The target is the UPF0102 protein Nwi_0116 from Nitrobacter winogradskyi: MRVAAFHAGLSAERRAAAYLIAKGYRILARRFRTPYGEIDIVARRRQLLAFVEVKARRSLDDAAYAVTRKQQQRIINAAQAWLMAHPEHETFEFRFDAMLIAPRRLPRHLLGAFDAST

The starting nanobody, numbered sequentially along its chain, is: QWQLVESGGGLVQAGGSLRLSCTASGFDFSILILGWYRQTAGNEREWVAFINTGGDIYYADSVKGRFTISRDNAKNTVYLQMNSLKPEDTAVYYCAAMQIPPGRLRGSFKLYWGQGTPVTVSS

None of these binders has been made or tested, so every structure and outcome is a prediction.

## Design 1: Three changes in CDR3

What happens when the binder's CDR3 loop changes Leu105 to Gly, Phe109 to Arg and Leu111 to Phe? The result is more likely to bind, by the model, and becomes the template, the running best on which further replacements are made.

Gly105 gives up leucine's contacts with target Ile76, Phe114 and Thr118. Arg109 adds hydrogen bonds to the backbone of target His89 and Glu90, while Phe111 stays against target Met84. The binder's Arg106 also switches its salt bridge from target Asp115 to Glu93. No single replacement can take the credit.

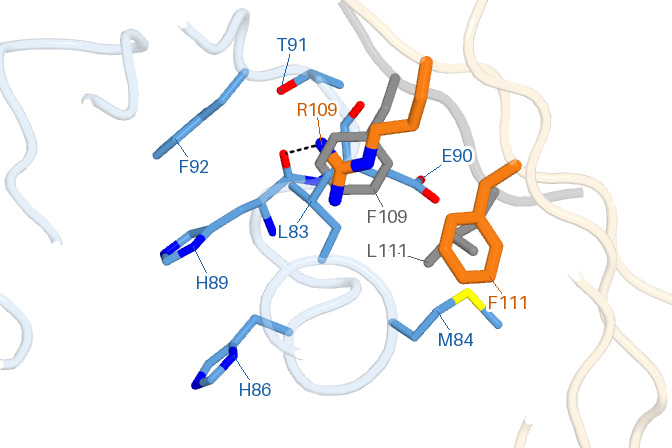
Phe109 to Arg and Leu111 to Phe near target Leu83, Met84 and Glu90, with old side chains gray, new ones orange and target residues blue. Throughout, dashed lines are the polar contacts of just the one model drawn; a bond that most other predictions lack is treated as absent in the text.

## Design 2: Positions 58 and 100

How does the binder fare with Tyr58 to Ser in CDR2 and Ile100 to Tyr in CDR3? The pair is expected to hurt, so the template stays.

Tyr100 extends beyond target Phe94 to Gln80, Leu83 and Ala116. Ser58, however, only grazes target Tyr36 and Ala81, where the ring also covered Thr34 and Pro35. The lost coverage may outweigh the gain.

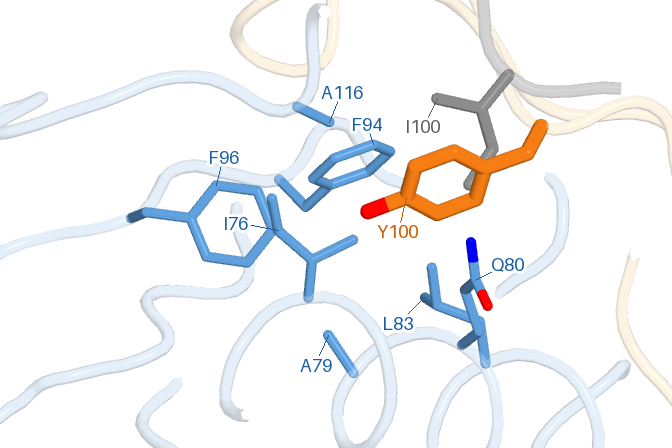
Ile100 to Tyr among target Gln80, Leu83, Phe94 and Ala116.

## Design 3: A change in each CDR

What about Leu34 to Ile in CDR1, Tyr58 to Phe in CDR2 and Arg106 to Tyr in CDR3? This set is computed to be unfavorable and is dropped.

Binder position 34 hardly meets the target either way. Phe58 keeps most of the ring contacts but cannot hydrogen-bond to the backbone of target Asn77. Tyr106 gains a hydrogen bond to target Arg95 while giving up the salt bridge to Glu93, a plausible cost.

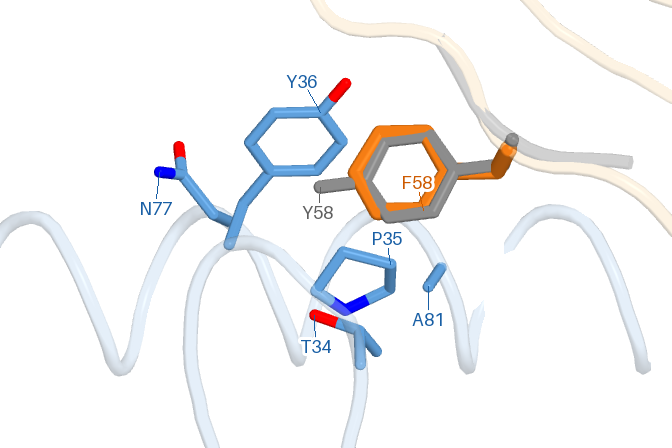
Tyr58 to Phe beside target Thr34, Tyr36, Asn77 and Ala81.

## Design 4: Positions 57 and 109

What follows from Ile57 to Pro in CDR2 and Arg109 to Phe in CDR3? They are expected to help slightly, and both enter the template.

Pro57 preserves the backbone hydrogen bond to target Tyr36. Phe109 trades arginine's hydrogen bonds for broader contact across target Leu83, His89, Glu90, Phe92 and Phe94, a partly aromatic patch that may suit a ring.

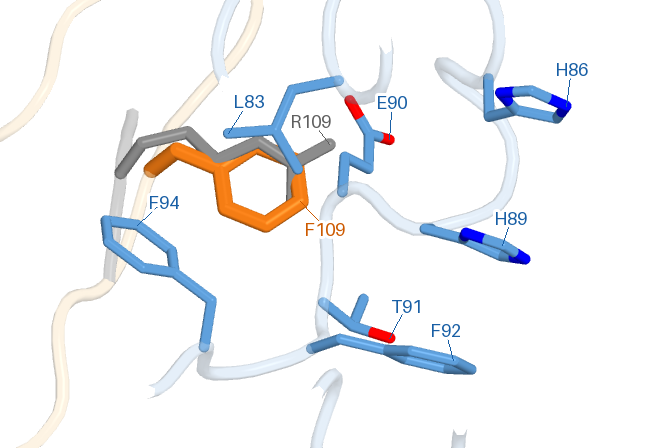
Arg109 to Phe among target Leu83, His89, Phe92 and Phe94.

## Design 5: A charge at 111

How does Phe111 to Arg in CDR3 do on its own? By the model, it makes the nanobody far less likely to bind, and it is discarded.

Phe111 lies across target Leu83, Met84, Pro87 and Glu90. Arginine retains the Pro87 contact and hydrogen-bonds to the Leu83 backbone, but leaves the rest. A charged side chain seems a poor cover for this largely nonpolar spot.

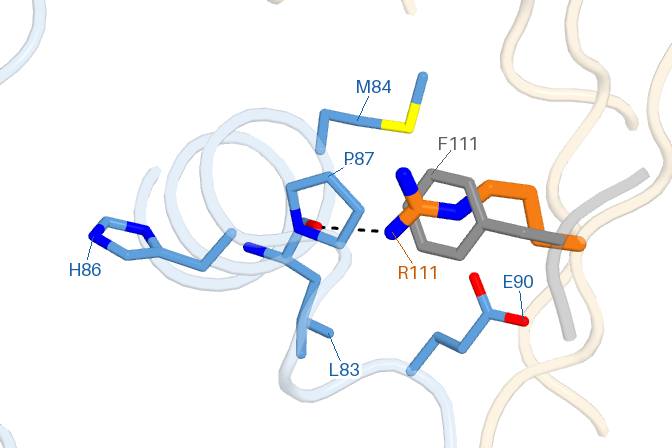
Phe111 to Arg next to target Leu83, Met84, Pro87 and Glu90.

## Design 6: Positions 57 and 106

What do Pro57 to Leu in CDR2 and Arg106 to Met in CDR3 bring? The computed effect is unfavorable, and neither is kept.

Leu57 makes the same backbone hydrogen bond to target Tyr36. Met106 still touches target Glu93 but loses Leu48 and, being neutral, forms no salt bridge. Escaping the like charge of target Arg95 apparently does not compensate.

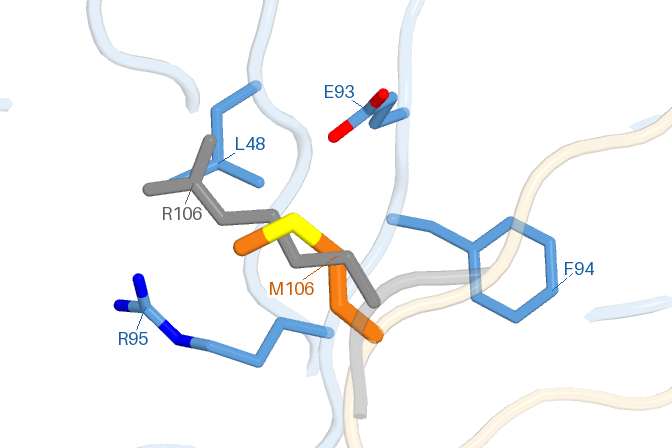
Arg106 to Met near target Leu48, Glu93 and Arg95.

## Design 7: Polar side chains across the loops

Where do Ile33 to Tyr in CDR1, Asn52 to Glu in CDR2 and Arg106 to Gln in CDR3 lead? Together they are expected to hurt, leaving the template unchanged.

Tyr33 adds a hydrogen bond to target Gln80, and Glu52 reaches target Tyr36. Against that, Gln106 loses the salt bridge to target Glu93, and binder Pro57 and Tyr58 lose their hold on Tyr36. Either loss could contribute.

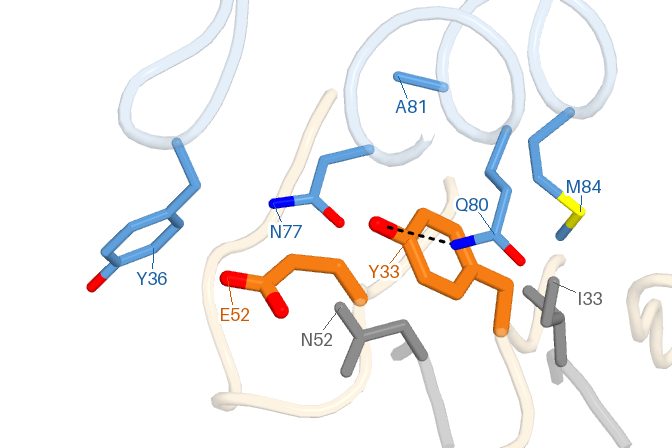
Ile33 to Tyr and Asn52 to Glu near target Tyr36, Gln80 and Met84.

## Design 8: Leucine at 58

Does Tyr58 to Leu in CDR2 make a difference? The design is about as likely to bind, by the model, and the template keeps tyrosine.

Leucine touches target Pro35 in place of Thr34, Tyr36 and Ala81. New contacts elsewhere, binder Trp47 with target Met84 and binder Ile100 with target Thr118, may offset that. A ring does not appear essential here.

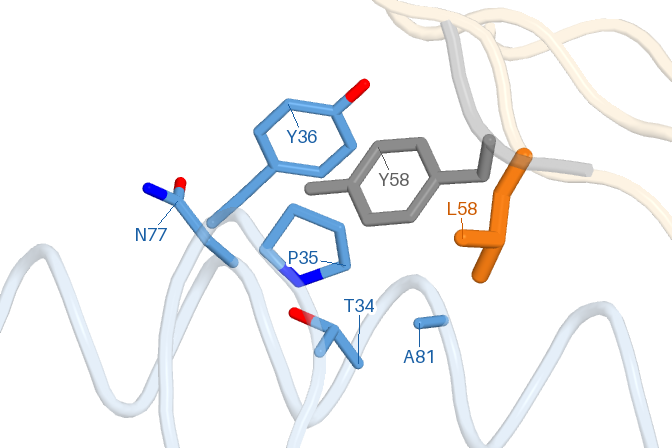
Tyr58 to Leu beside target Thr34, Pro35, Tyr36 and Ala81.

## Design 9: Positions 98 and 106

What if CDR3 takes Met98 to Trp and Arg106 to Gln? This is computed to be strongly unfavorable and is set aside.

Trp98 keeps target Met84 but exchanges Leu83 for Gln80, and binder Ile33 loses Met84, so the bulky ring may be disturbing its neighbors. Gln106 again forfeits the salt bridge to target Glu93. The two effects cannot be separated.

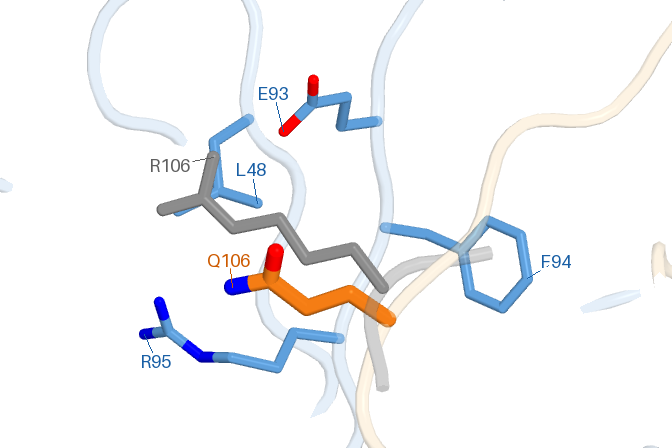
Arg106 to Gln near target Leu48, Glu93 and Arg95.

## Design 10: Methionine at 111

How does Phe111 to Met in CDR3 compare? This lone replacement is expected to help, and it joins the template.

Met111 stays against target Met84, Pro87 and Glu90, and its backbone now hydrogen-bonds to Glu90. Next door, binder Lys110 gains a salt bridge to the same glutamate. A flexible, nonpolar chain may cover the patch while letting the loop settle into these polar contacts.

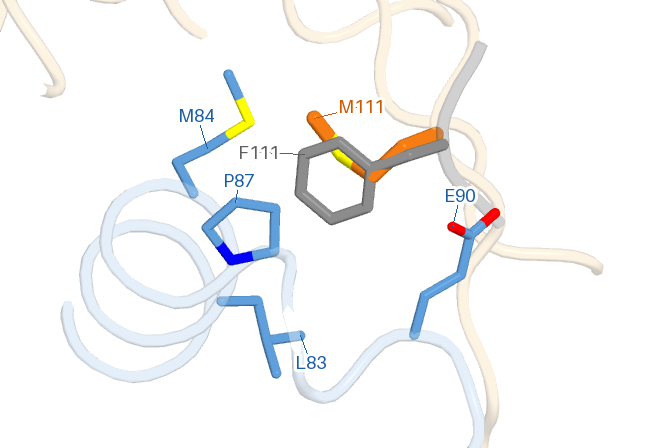
Phe111 to Met against target Met84, Pro87 and Glu90.

## Design 11: Positions 57, 106 and 111

What comes of Pro57 to Trp in CDR2, with Arg106 to Leu and Met111 to Lys in CDR3? The model finds this design far less likely to bind, so nothing carries forward.

Trp57 retains the backbone bond to target Tyr36, while Leu106 cannot pair with target Glu93. Lys111 forms a salt bridge with target Glu90 but abandons Met84 and Pro87. As with arginine at 111, charge seems no substitute for nonpolar contact.

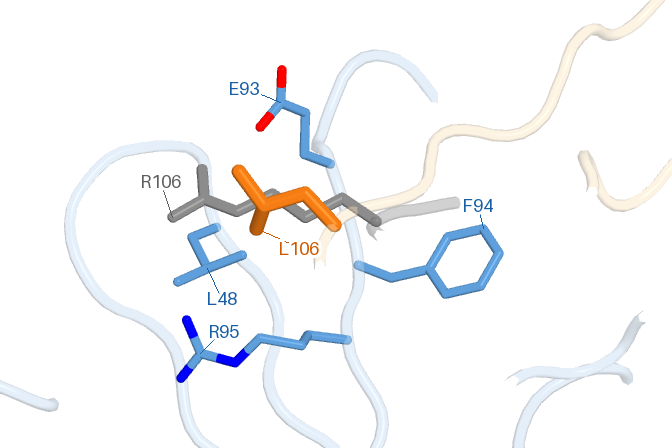
Arg106 to Leu near target Leu48, Glu93 and Arg95.

## Design 12: Positions 98 and 107

What is the effect of Met98 to Leu and Gly107 to Ser in CDR3? It is computed to be slightly unfavorable, and the template stands.

Ser107 keeps the backbone hydrogen bond with target Phe94 and adds contact with that residue. The shorter Leu98 no longer reaches target Gln80, and binder Lys110 and Met111 lose their polar links to target Glu90, which may tip the balance.

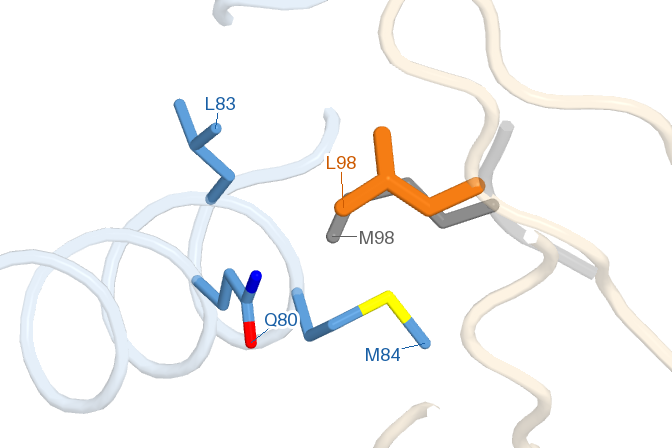
Met98 to Leu facing target Gln80, Leu83 and Met84.

## Design 13: Positions 58, 103 and 106

How about Tyr58 to Phe in CDR2, plus Gly103 to Asn and Arg106 to Trp in CDR3? These are expected to hurt considerably and are left behind.

Phe58 touches the same target residues as tyrosine, which points suspicion at CDR3. There, Asn103 loses glycine's backbone hydrogen bond to target Ser117, and Trp106 rests against target Arg95 without engaging Leu48 or Glu93.

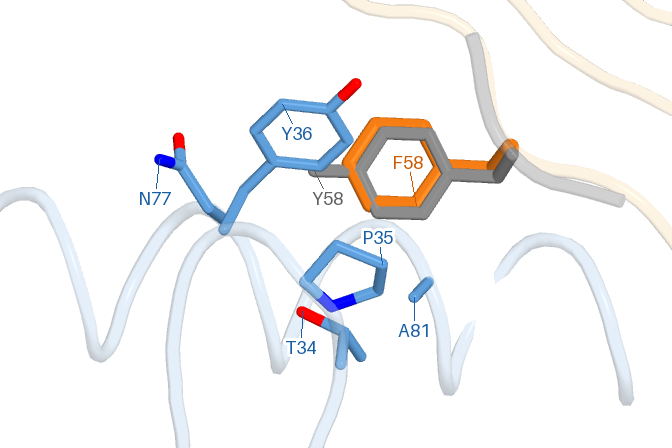
Tyr58 to Phe next to target Thr34, Tyr36 and Ala81.

## Design 14: Positions 56, 58 and 107

What happens with Asp56 to Leu and Tyr58 to Phe in CDR2, alongside Gly107 to Ser in CDR3? The combination is computed to be favorable and becomes the template.

Leu56 puts a nonpolar group against the ring of target Tyr36 in place of a charge. Phe58 adds contact with target Asn77, Ser107 nestles against target Phe94, and binder Asn52 gains a hydrogen bond to target Gln80. Phe58 and Ser107 also appear in unfavorable designs, so Leu56 is a tempting explanation, but no design isolates it.

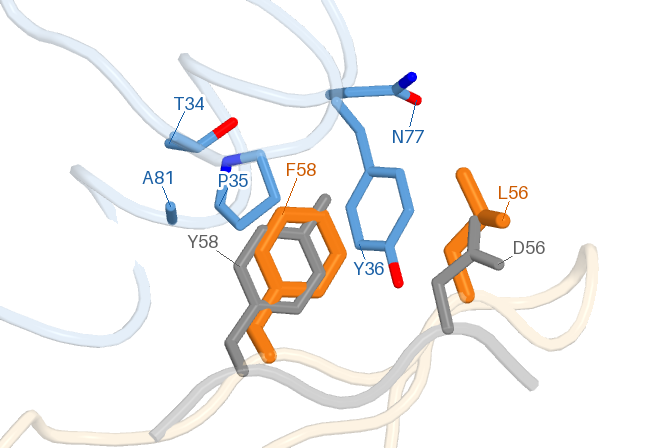
Tyr58 to Phe and Asp56 to Leu around target Thr34, Tyr36, Asn77 and Ala81.

## Design 15: A ring at 100

Does Ile100 to Phe in CDR3 change the picture? The computed effect is about neutral, and isoleucine stays.

The ring reaches beyond target Phe94 to Ile76, Gln80, Leu83 and Ala116. Meanwhile, binder Gly105 loses its backbone bond to target Asp115, and binder Arg106 leaves target Leu48. The gains and losses may simply cancel.

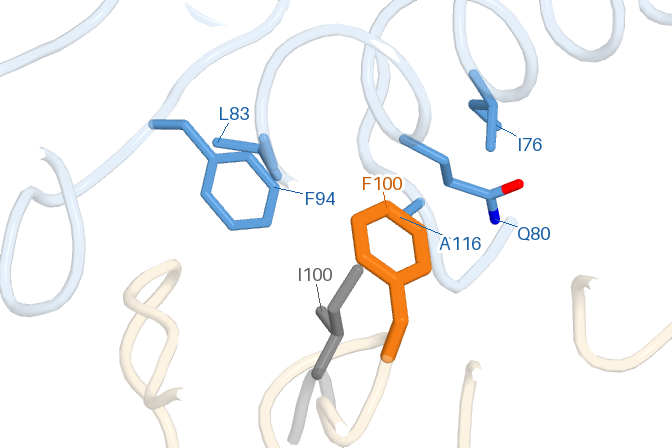
Ile100 to Phe among target Ile76, Gln80, Leu83, Phe94 and Ala116.

## Design 16: Positions 58, 98 and 109

How do Phe58 to Tyr in CDR2, with Met98 to Leu and Phe109 to Gln in CDR3, turn out? Binding is less likely, by the model, and the template is retained.

Tyr58 hydrogen-bonds to the backbone of target Asn77, and Gln109 to that of target His89 and Phe92. Yet Gln109 gives up target Pro87 and Phe94, and Leu98 again loses target Gln80. The new bonds seem not to repay the lost packing.

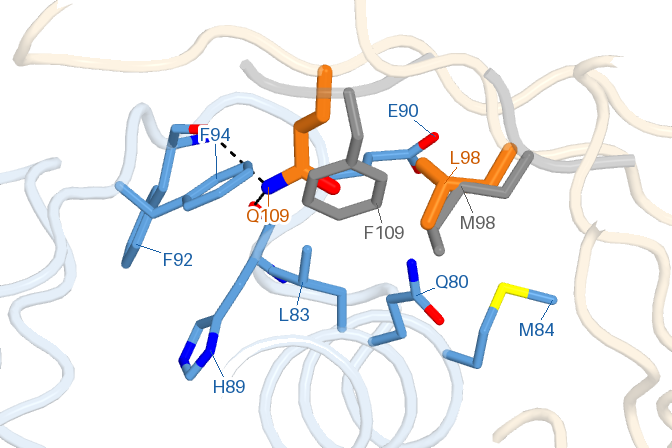
Phe109 to Gln and Met98 to Leu near target Gln80, Leu83, His89 and Phe94.

## What this target wants

The best design overall is design 14: QWQLVESGGGLVQAGGSLRLSCTASGFDFSILILGWYRQTAGNEREWVAFINTGGLPFYADSVKGRFTISRDNAKNTVYLQMNSLKPEDTAVYYCAAMQIPPGRGRSSFKMYWGQGTPVTVSS

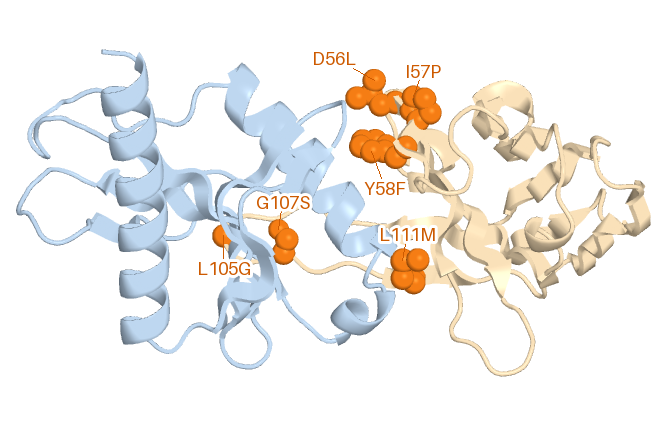
The final complex, with the target pale blue, the binder pale orange and side chains that differ from the start as orange spheres.

By the model, this nanobody is far more likely to bind than the start, and its interface is predicted with confidence. It carries Asp56 to Leu, Ile57 to Pro, Tyr58 to Phe, Leu105 to Gly, Gly107 to Ser and Leu111 to Met.

The predictions favor nonpolar cover for the target's helical surface from Gln80 to Pro87, supplied by binder Ile33, Phe50, Met98, Phe109 and Met111, with framework Tyr37 and Trp113. The clearest evidence is at binder position 111, where methionine is preferred to phenylalanine, and phenylalanine strongly to arginine. Around target Tyr36, they favor the nonpolar CDR2 run of Leu56, Pro57 and Phe58, although leucine at 58 does about as well as tyrosine.

Along the target's strand, the favored arrangement is a backbone hydrogen bond from binder position 107 to target Phe94 and a salt bridge from binder Arg106 to target Glu93. Every design that replaces Arg106 is computed to be unfavorable, though each has other changes too.

The predictions therefore argue against a positive charge at binder position 111, against removing Arg106 and, more tentatively, against replacing Met98 or shrinking 58 to serine. Extra contact alone, as from a ring at 100, brings no expected gain.